# Mutating a helical minibinder against a DUF4332 protein

A tyrosine at the very end of the chain distinguished the binding site on the target, a DUF4332 domain-containing protein from Halothiobacillus. Much of the remaining site was polar or charged, including a histidine followed by two arginines. All structures described here were computed rather than measured, as was every judgment that a mutation strengthened, weakened or maintained binding.

Target sequence: MATAVTDLRGMTDALLTECKVQNIRDVDQLTEALASPAARKQWADKAGMPTQEILTLANRADLSRINGVGGAFSDLLEAAGVDTVKELAHRRADNLHQKMLEVNAEKKLTMREPTPAQVEDWIAQAKTLGGKISY

Starting minibinder: SEEEDILNTAEHRLDKTHPVISENHPKDKKLKKLYKKAKKLIKKNLEKAIKALEELYKYVSKIIIDDEQDKYQLKVIKEIIESLKKLLKKKNQ

Co-folded model of the target and the binder:
Amino acid sequence: MATAVTDLRGMTDALLTECKVQNIRDVDQLTEALASPAARKQWADKAGMPTQEILTLANRADLSRINGVGGAFSDLLEAAGVDTVKELAHRRADNLHQKMLEVNAEKKLTMREPTPAQVEDWIAQAKTLGGKISY
Amino acid sequence: SEEEDILNTAEHRLDKTHPVISENHPKDKKLKKLYKKAKKLIKKNLEKAIKALEELYKYVSKIIIDDEQDKYQLKVIKEIIESLKKLLKKKNQ
């Protein structure tokens, strides 16, 4: 069951209103709705928000499509340089795992660090799901 | 503005490529210099930014290993160049 848009970090009342208008309830639907620059600009204009903030939200929705990636792990992936499913799919698991450990040692974003097996699984899921966000 | 959004996105995407490419080249001074130049120019001079990014692309193409992680970053740099060229063409019309 896909993550609800109400659970997405950084979701605002203005954007939730637009989600209701368009019958968008989960991150799969939101990622699809915000996939293109043109769509993101339309949402930004309606919400009175900078387009860059809409892109940030779209990236979070995209990453949330990975089972097991949420909350602190999503924050850690962002800090490790992974914004999207497409980028995750192209990372080497050993390099990414090491980078996440390094970032967490510095920023302490989670009390429980990801295991190598979890990172491998996320990358495998990313390769199956495919990227959706364009620029 | 639409132009500012395109430039902000380009800068953000460029920033994300640098640490990944640097994993295999941590002390490469030329790489650091080329990134610094390109990033500085993105919001200052579109024509010069495109030239700086093309120089960066050429250098990165030469130094990366044949590895999917690095090849993806190079592809992102190319996409940024193409995006800025389209913007430049639109402005000149």

The binder met the target through helices 1 and 4. Each trial mutated the best design so far, called the template, and was compared with it.

## Trial 1: E4K

Binder E4, in helix 1, had no stable contact with the target before it was replaced by lysine. The charge reversal was predicted to be tolerated, without benefit, and the template was retained. K4 also made no lasting contact, which probably explained the indifference to charge.

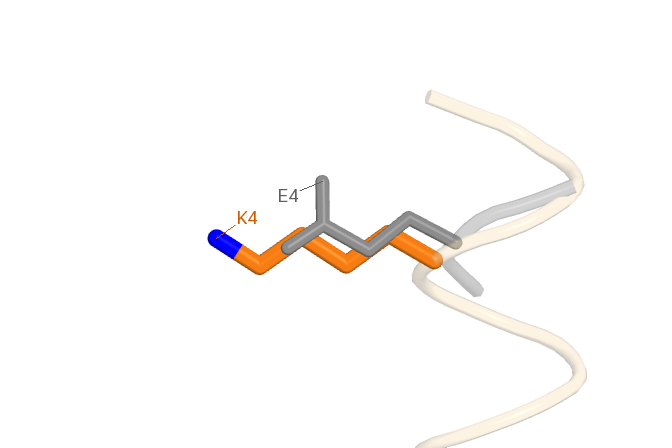
E4K, with no target residue near enough to draw; close-ups show the old side chain in gray, the new one in orange and target residues in blue. The close-ups each come from a single predicted structure, whose polar contacts are dashed; the text follows the consensus of the predictions, so the two can differ.

## Trial 2: E23Q and Y72Q

Glutamine replaced both E23 in helix 1, which formed a salt bridge with target R91, and Y72 in helix 4, which lay against target K86, E87 and H90. The variant scored far below the template. It could not be placed reliably on the target, and the effect of removing the charge could not be separated from that of replacing the ring.

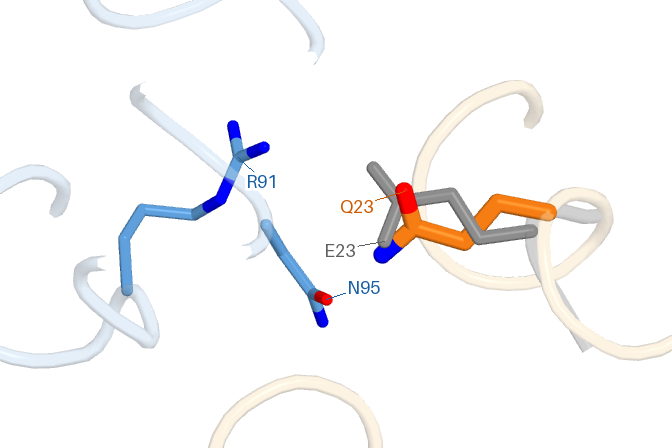
E23Q, overlaid on the template's pose, with target R91 and N95.

## Trial 3: Q69R

Q69 in helix 4, here mutated to arginine, rested against target R91 and hydrogen-bonded to it and to the backbone of R92. Computed binding went down. R69 lay along target H90, R91 and R92 without those hydrogen bonds, and binder Y72 lost contact with target E87. A positive charge beside R92 was probably a poor substitute for a neutral hydrogen-bonding amide.

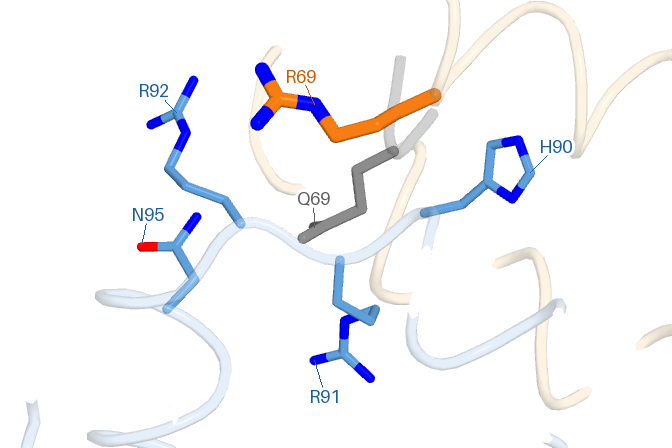
Q69R with target H90, R91, R92 and N95.

## Trial 4: H12Y and Y72N

H12 in helix 1, hydrogen-bonded to target D83, became tyrosine, while Y72, spanning target K86, E87 and H90, became asparagine. Together they were predicted to impair binding severely. Y12 touched target L55 and hydrogen-bonded to N59 and D83, N72 rested on and hydrogen-bonded to target H90, and binder D67 gained a salt bridge with target R92. Although position 72 covered less surface, these contacts did not explain so large a decline.

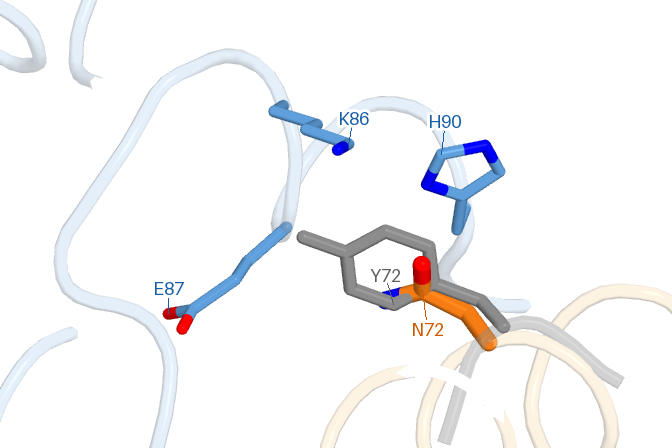
Y72N with target K86, E87 and H90.

## Trial 5: R13Q and Q69K

This trial put glutamine at R13, the helix 1 residue lying against the target's terminal Y135, and lysine at Q69, the hydrogen-bonding partner of target R91 and R92. Computed binding fell sharply, and no dependable arrangement of the complex emerged. Lysine may have been repelled by the target arginines, as suggested for Q69R, but the loss of R13 could also have contributed.

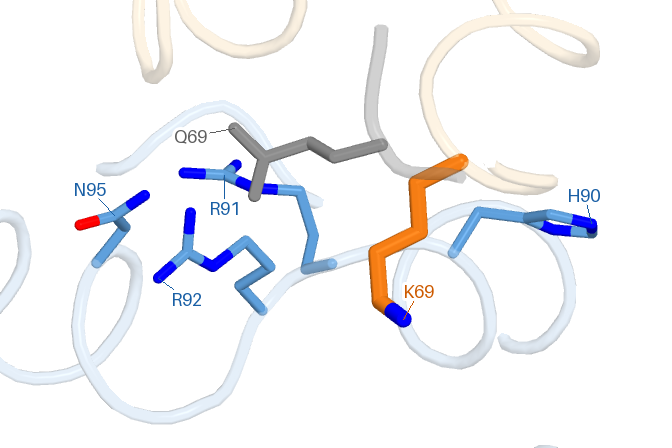
Q69K with target H90, R91, R92 and N95.

## Trial 6: D5T and T9W

In helix 1, D5 hydrogen-bonded to target T51 and T9 touched target Y135. Changing them to threonine and tryptophan, respectively, was predicted to be highly damaging. The binder's position became uncertain. Threonine may have failed to replace the carboxylate's hydrogen bond, or the large indole may have crowded the interface, but neither mutation was tested alone.

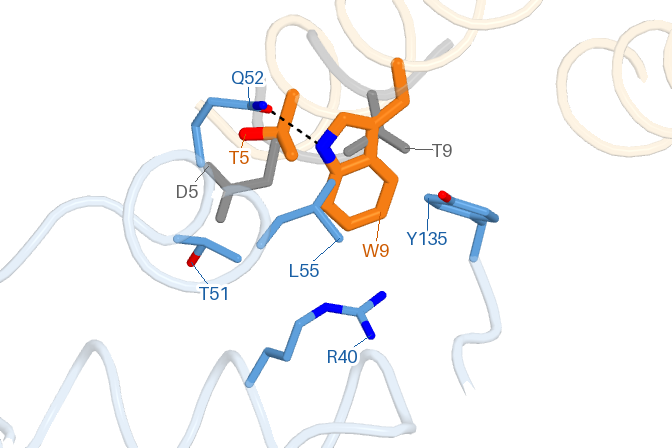
T9W and D5T with target R40, T51, Q52, L55 and Y135.

## Trial 7: Y72K

Lysine alone replaced Y72, whose ring covered target K86, E87 and H90. The result scored far below the template and yielded no trustworthy binding geometry. A plausible cause was the arrival of a positive charge near target K86, which already had binder K75 close by.

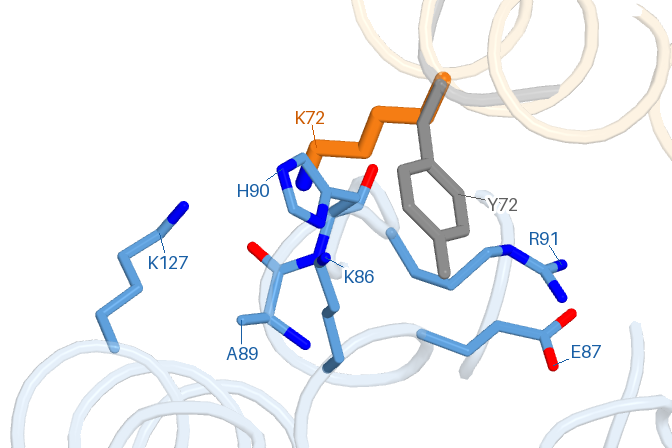
Y72K, overlaid on the template's pose, with target residues including K86, E87 and H90.

## Trial 8: H12A

Shortening H12 to alanine removed the group that hydrogen-bonded to target D83. Computed binding stayed about level, and the mutation was not kept. A12 made no persistent contact, and binder T9 and K16 lost their contacts with target Y135 and G81, respectively, while binder Q73 gained a hydrogen bond to target E87. The histidine's bond therefore appeared dispensable, or at least readily compensated.

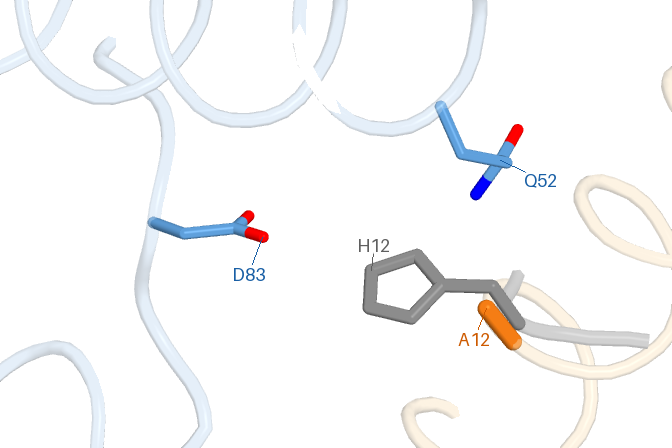
H12A with target Q52 and D83.

## Trial 9: T9I and K75E

T9, in contact with target Y135, became isoleucine, and K75 in helix 4, close to the like-charged target K86, became glutamate. The pair was predicted to improve binding, and both mutations entered the template. I9 settled against target L55, whereas E75 only grazed K86. A better hydrophobic match and relief from repulsion were both reasonable explanations, although their shares were unknown.

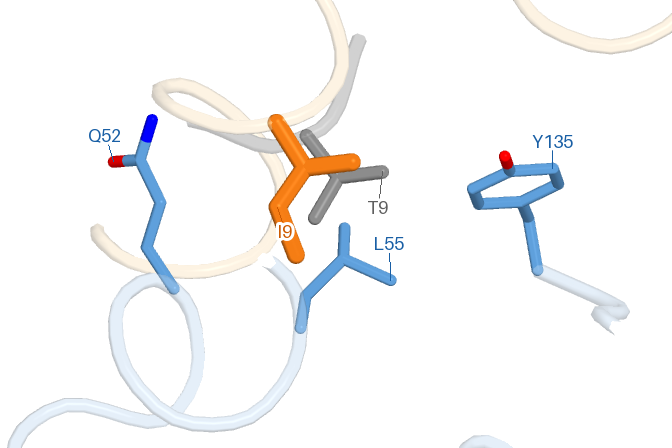
T9I with target Q52, L55 and Y135.

## Trial 10: H12K

In the new template H12 still hydrogen-bonded to target D83, and this time lysine took its place. The variant scored above the template and succeeded it. K12 merely brushed target Q52 and T56, but binder E2 now met target K41, and binder D5 gained contact with target P50 and a hydrogen bond to the T51 backbone. Farther along the helix, K16 lost its hydrogen bond to the target G81 backbone, and E23 its salt bridge with target R91. The benefit may thus have come from a shift that seated the start of helix 1 more closely.

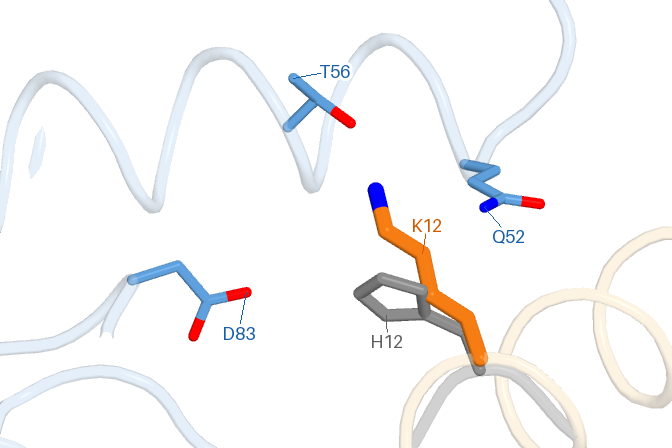
H12K with target Q52, T56 and D83.

## Trial 11: D5G and K16A

Glycine replaced D5, which lay against target P50 and hydrogen-bonded to T51, and alanine replaced K16, which formed a salt bridge with target D83. Computed binding went down steeply. G5 and A16 made only glancing contacts, with target Q52 and G81 respectively. Helix 1 had probably lost useful polar anchoring, and glycine may also have loosened the helix, but the cost could not be divided between the mutations.

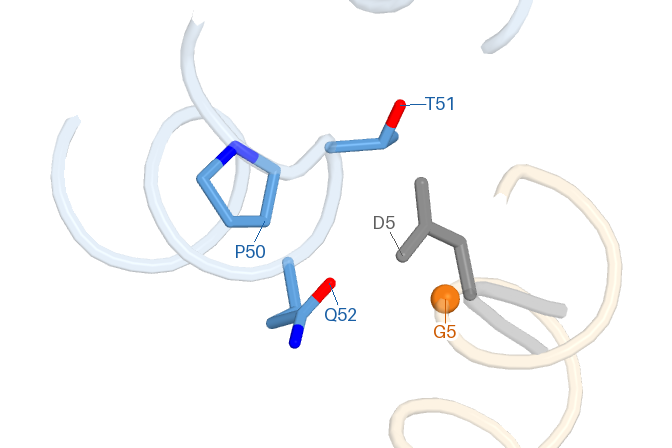
D5G with target P50, T51 and Q52.

## Trial 12: Q73R

Q73 in helix 4, hydrogen-bonded to target E87 in this template, was exchanged for arginine. The mutation was predicted to be damaging. R73 nevertheless formed a salt bridge with E87, and binder V20, E23 and Q69 gained contacts with target R91. Meanwhile, binder D5 and I9 lost their packing against target P50 and Q52, respectively. Accommodating the longer side chain may have favored one end of the interface at the expense of the other.

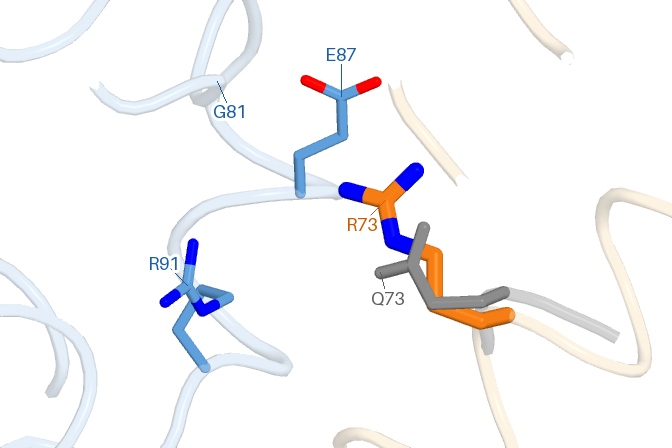
Q73R with target G81, E87 and R91.

## Trial 13: N8L and I9Y

N8 in helix 1, which scarcely reached target Q52, became leucine, and I9, nestled against target Q52 and L55, became tyrosine. This variant scored below the template. L8 remained peripheral, and Y9 kept only the L55 contact. Binder E2 parted from target K41, and D5 from target P50 and the T51 backbone, although binder K16, E23 and Q69 gained polar contacts. The bulkier ring may have displaced the start of helix 1, but an effect of leucine could not be excluded.

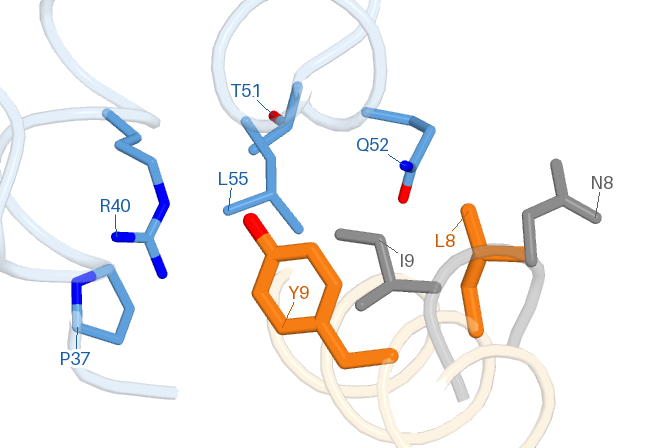
I9Y and N8L with target P37, R40, T51, Q52 and L55.

## Trial 14: S22M and I42W

Neither S22 in helix 1 nor I42 in helix 2 had a sustained contact with the target. When they became methionine and tryptophan, respectively, computed binding went up, and both were carried forward. The new side chains also stayed out of the interface. Binder V20 gained contact with target R91, while D5 lost its contacts with target P50 and the T51 backbone. These shifts did not clearly account for the gain, which might have reflected altered packing within the binder.

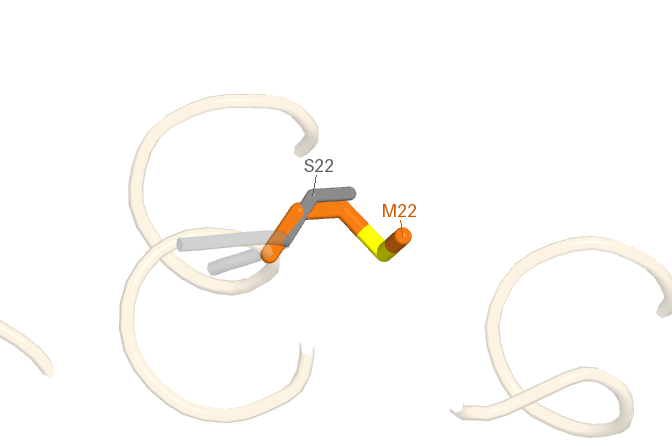
S22M, with no target residue near enough to draw.

## Trial 15: E68T and Y72K

E68 in helix 4, which leaned on target H90 and formed a salt bridge with K127, became threonine, while Y72, still across target K86, E87 and H90, became lysine. The combination was predicted to impair binding greatly. T68 hardly reached H90 and lacked the salt bridge, and K72 lay against H90 and the like-charged K86. Binder Q73 lost its hydrogen bond to target E87, although binder K16 and E23 gained salt bridges. Repulsion at position 72 fitted the earlier Y72K result, and losing E68 may have added to it.

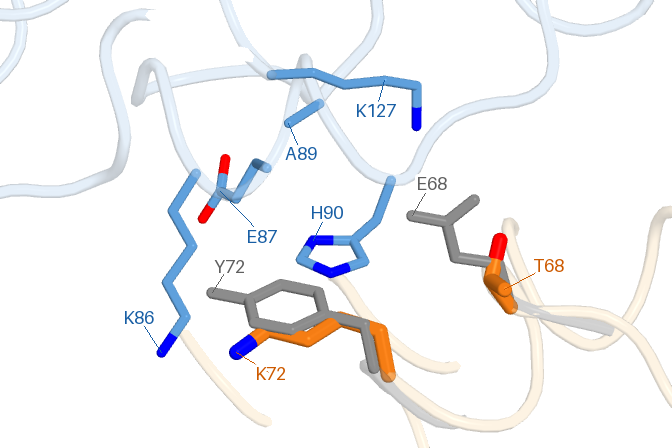
Y72K and E68T with target K86, E87, A89, H90 and K127.

## Trial 16: Y72N

Asparagine was next tested alone in place of Y72 and its contacts with target K86, E87 and H90. It scored about level with the template, which was retained. N72 touched only H90, and binder Q73 lost its bond to target E87. However, binder K16 gained contact with target G81 and a salt bridge with E87, and binder E23 paired with target R91.

The ring thus seemed replaceable by a small neutral residue in this template, perhaps through compensation elsewhere. This cast suspicion on H12Y in trial 4, although the templates differed.

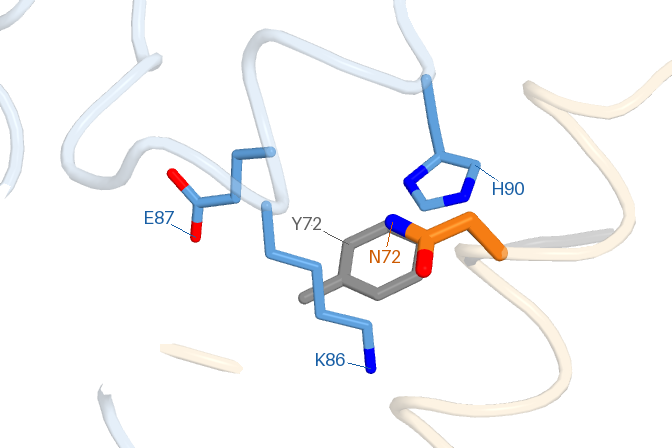
Y72N with target K86, E87 and H90.

## Trial 17: R13F

Phenylalanine replaced R13, which rested against target Y135. Computed binding dropped markedly, even though F13 touched both Y135 and target L55. The contacts alone did not explain this. Arginine may have suited the terminal tyrosine because its positive charge could attract both the aromatic ring and the chain's terminal carboxylate.

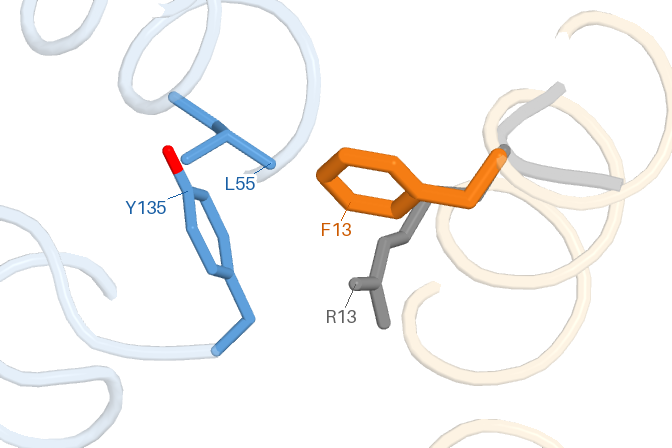
R13F with target L55 and Y135.

## The final design and the target's preferences

The best design came from trial 14 and carried T9I, H12K, S22M, I42W and K75E. It scored far above the starting design, and its interface was predicted with confidence.

Final minibinder: SEEEDILNIAEKRLDKTHPVIMENHPKDKKLKKLYKKAKKLWKKNLEKAIKALEELYKYVSKIIIDDEQDKYQLEVIKEIIESLKKLLKKKNQ

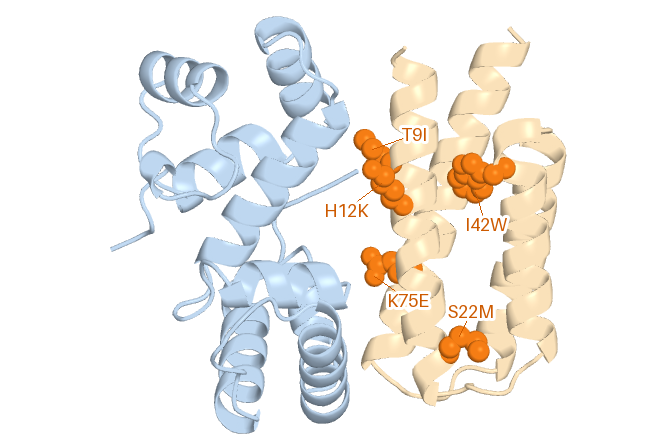
The final complex, with the target in pale blue, the binder in pale orange and side chains that differ from the start as orange spheres.

Along helix 1, the predictions favored a hydrogen-bonding aspartate at position 5 for target T51, a medium-sized aliphatic residue at 9 for L55, arginine at 13 for Y135, and lysine at 16 for D83. Of these, only position 13 was tested alone. Lysine was preferred at 12, apparently for indirect reasons. Binder E2, V20 and E23 completed this face by meeting target K41, R91 and N95, respectively, while M22 and W42 were jointly favored outside the interface.

Along helix 4, the predictions favored neutral or acidic side chains. Binder E68 and E75 formed salt bridges with target K127 and K86 in the final model, Q69 engaged target H90 through R92, and Q73 hydrogen-bonded to target E87. Position 72 accepted tyrosine or, in the final template, asparagine against target H90.

The clearest changes to avoid, according to the predictions, were a positive charge at binder position 69, 72 or 73 and phenylalanine at 13. Paired mutations also argued, less directly, against large aromatics at 9 and against stripping the polar side chains from 5 and 16.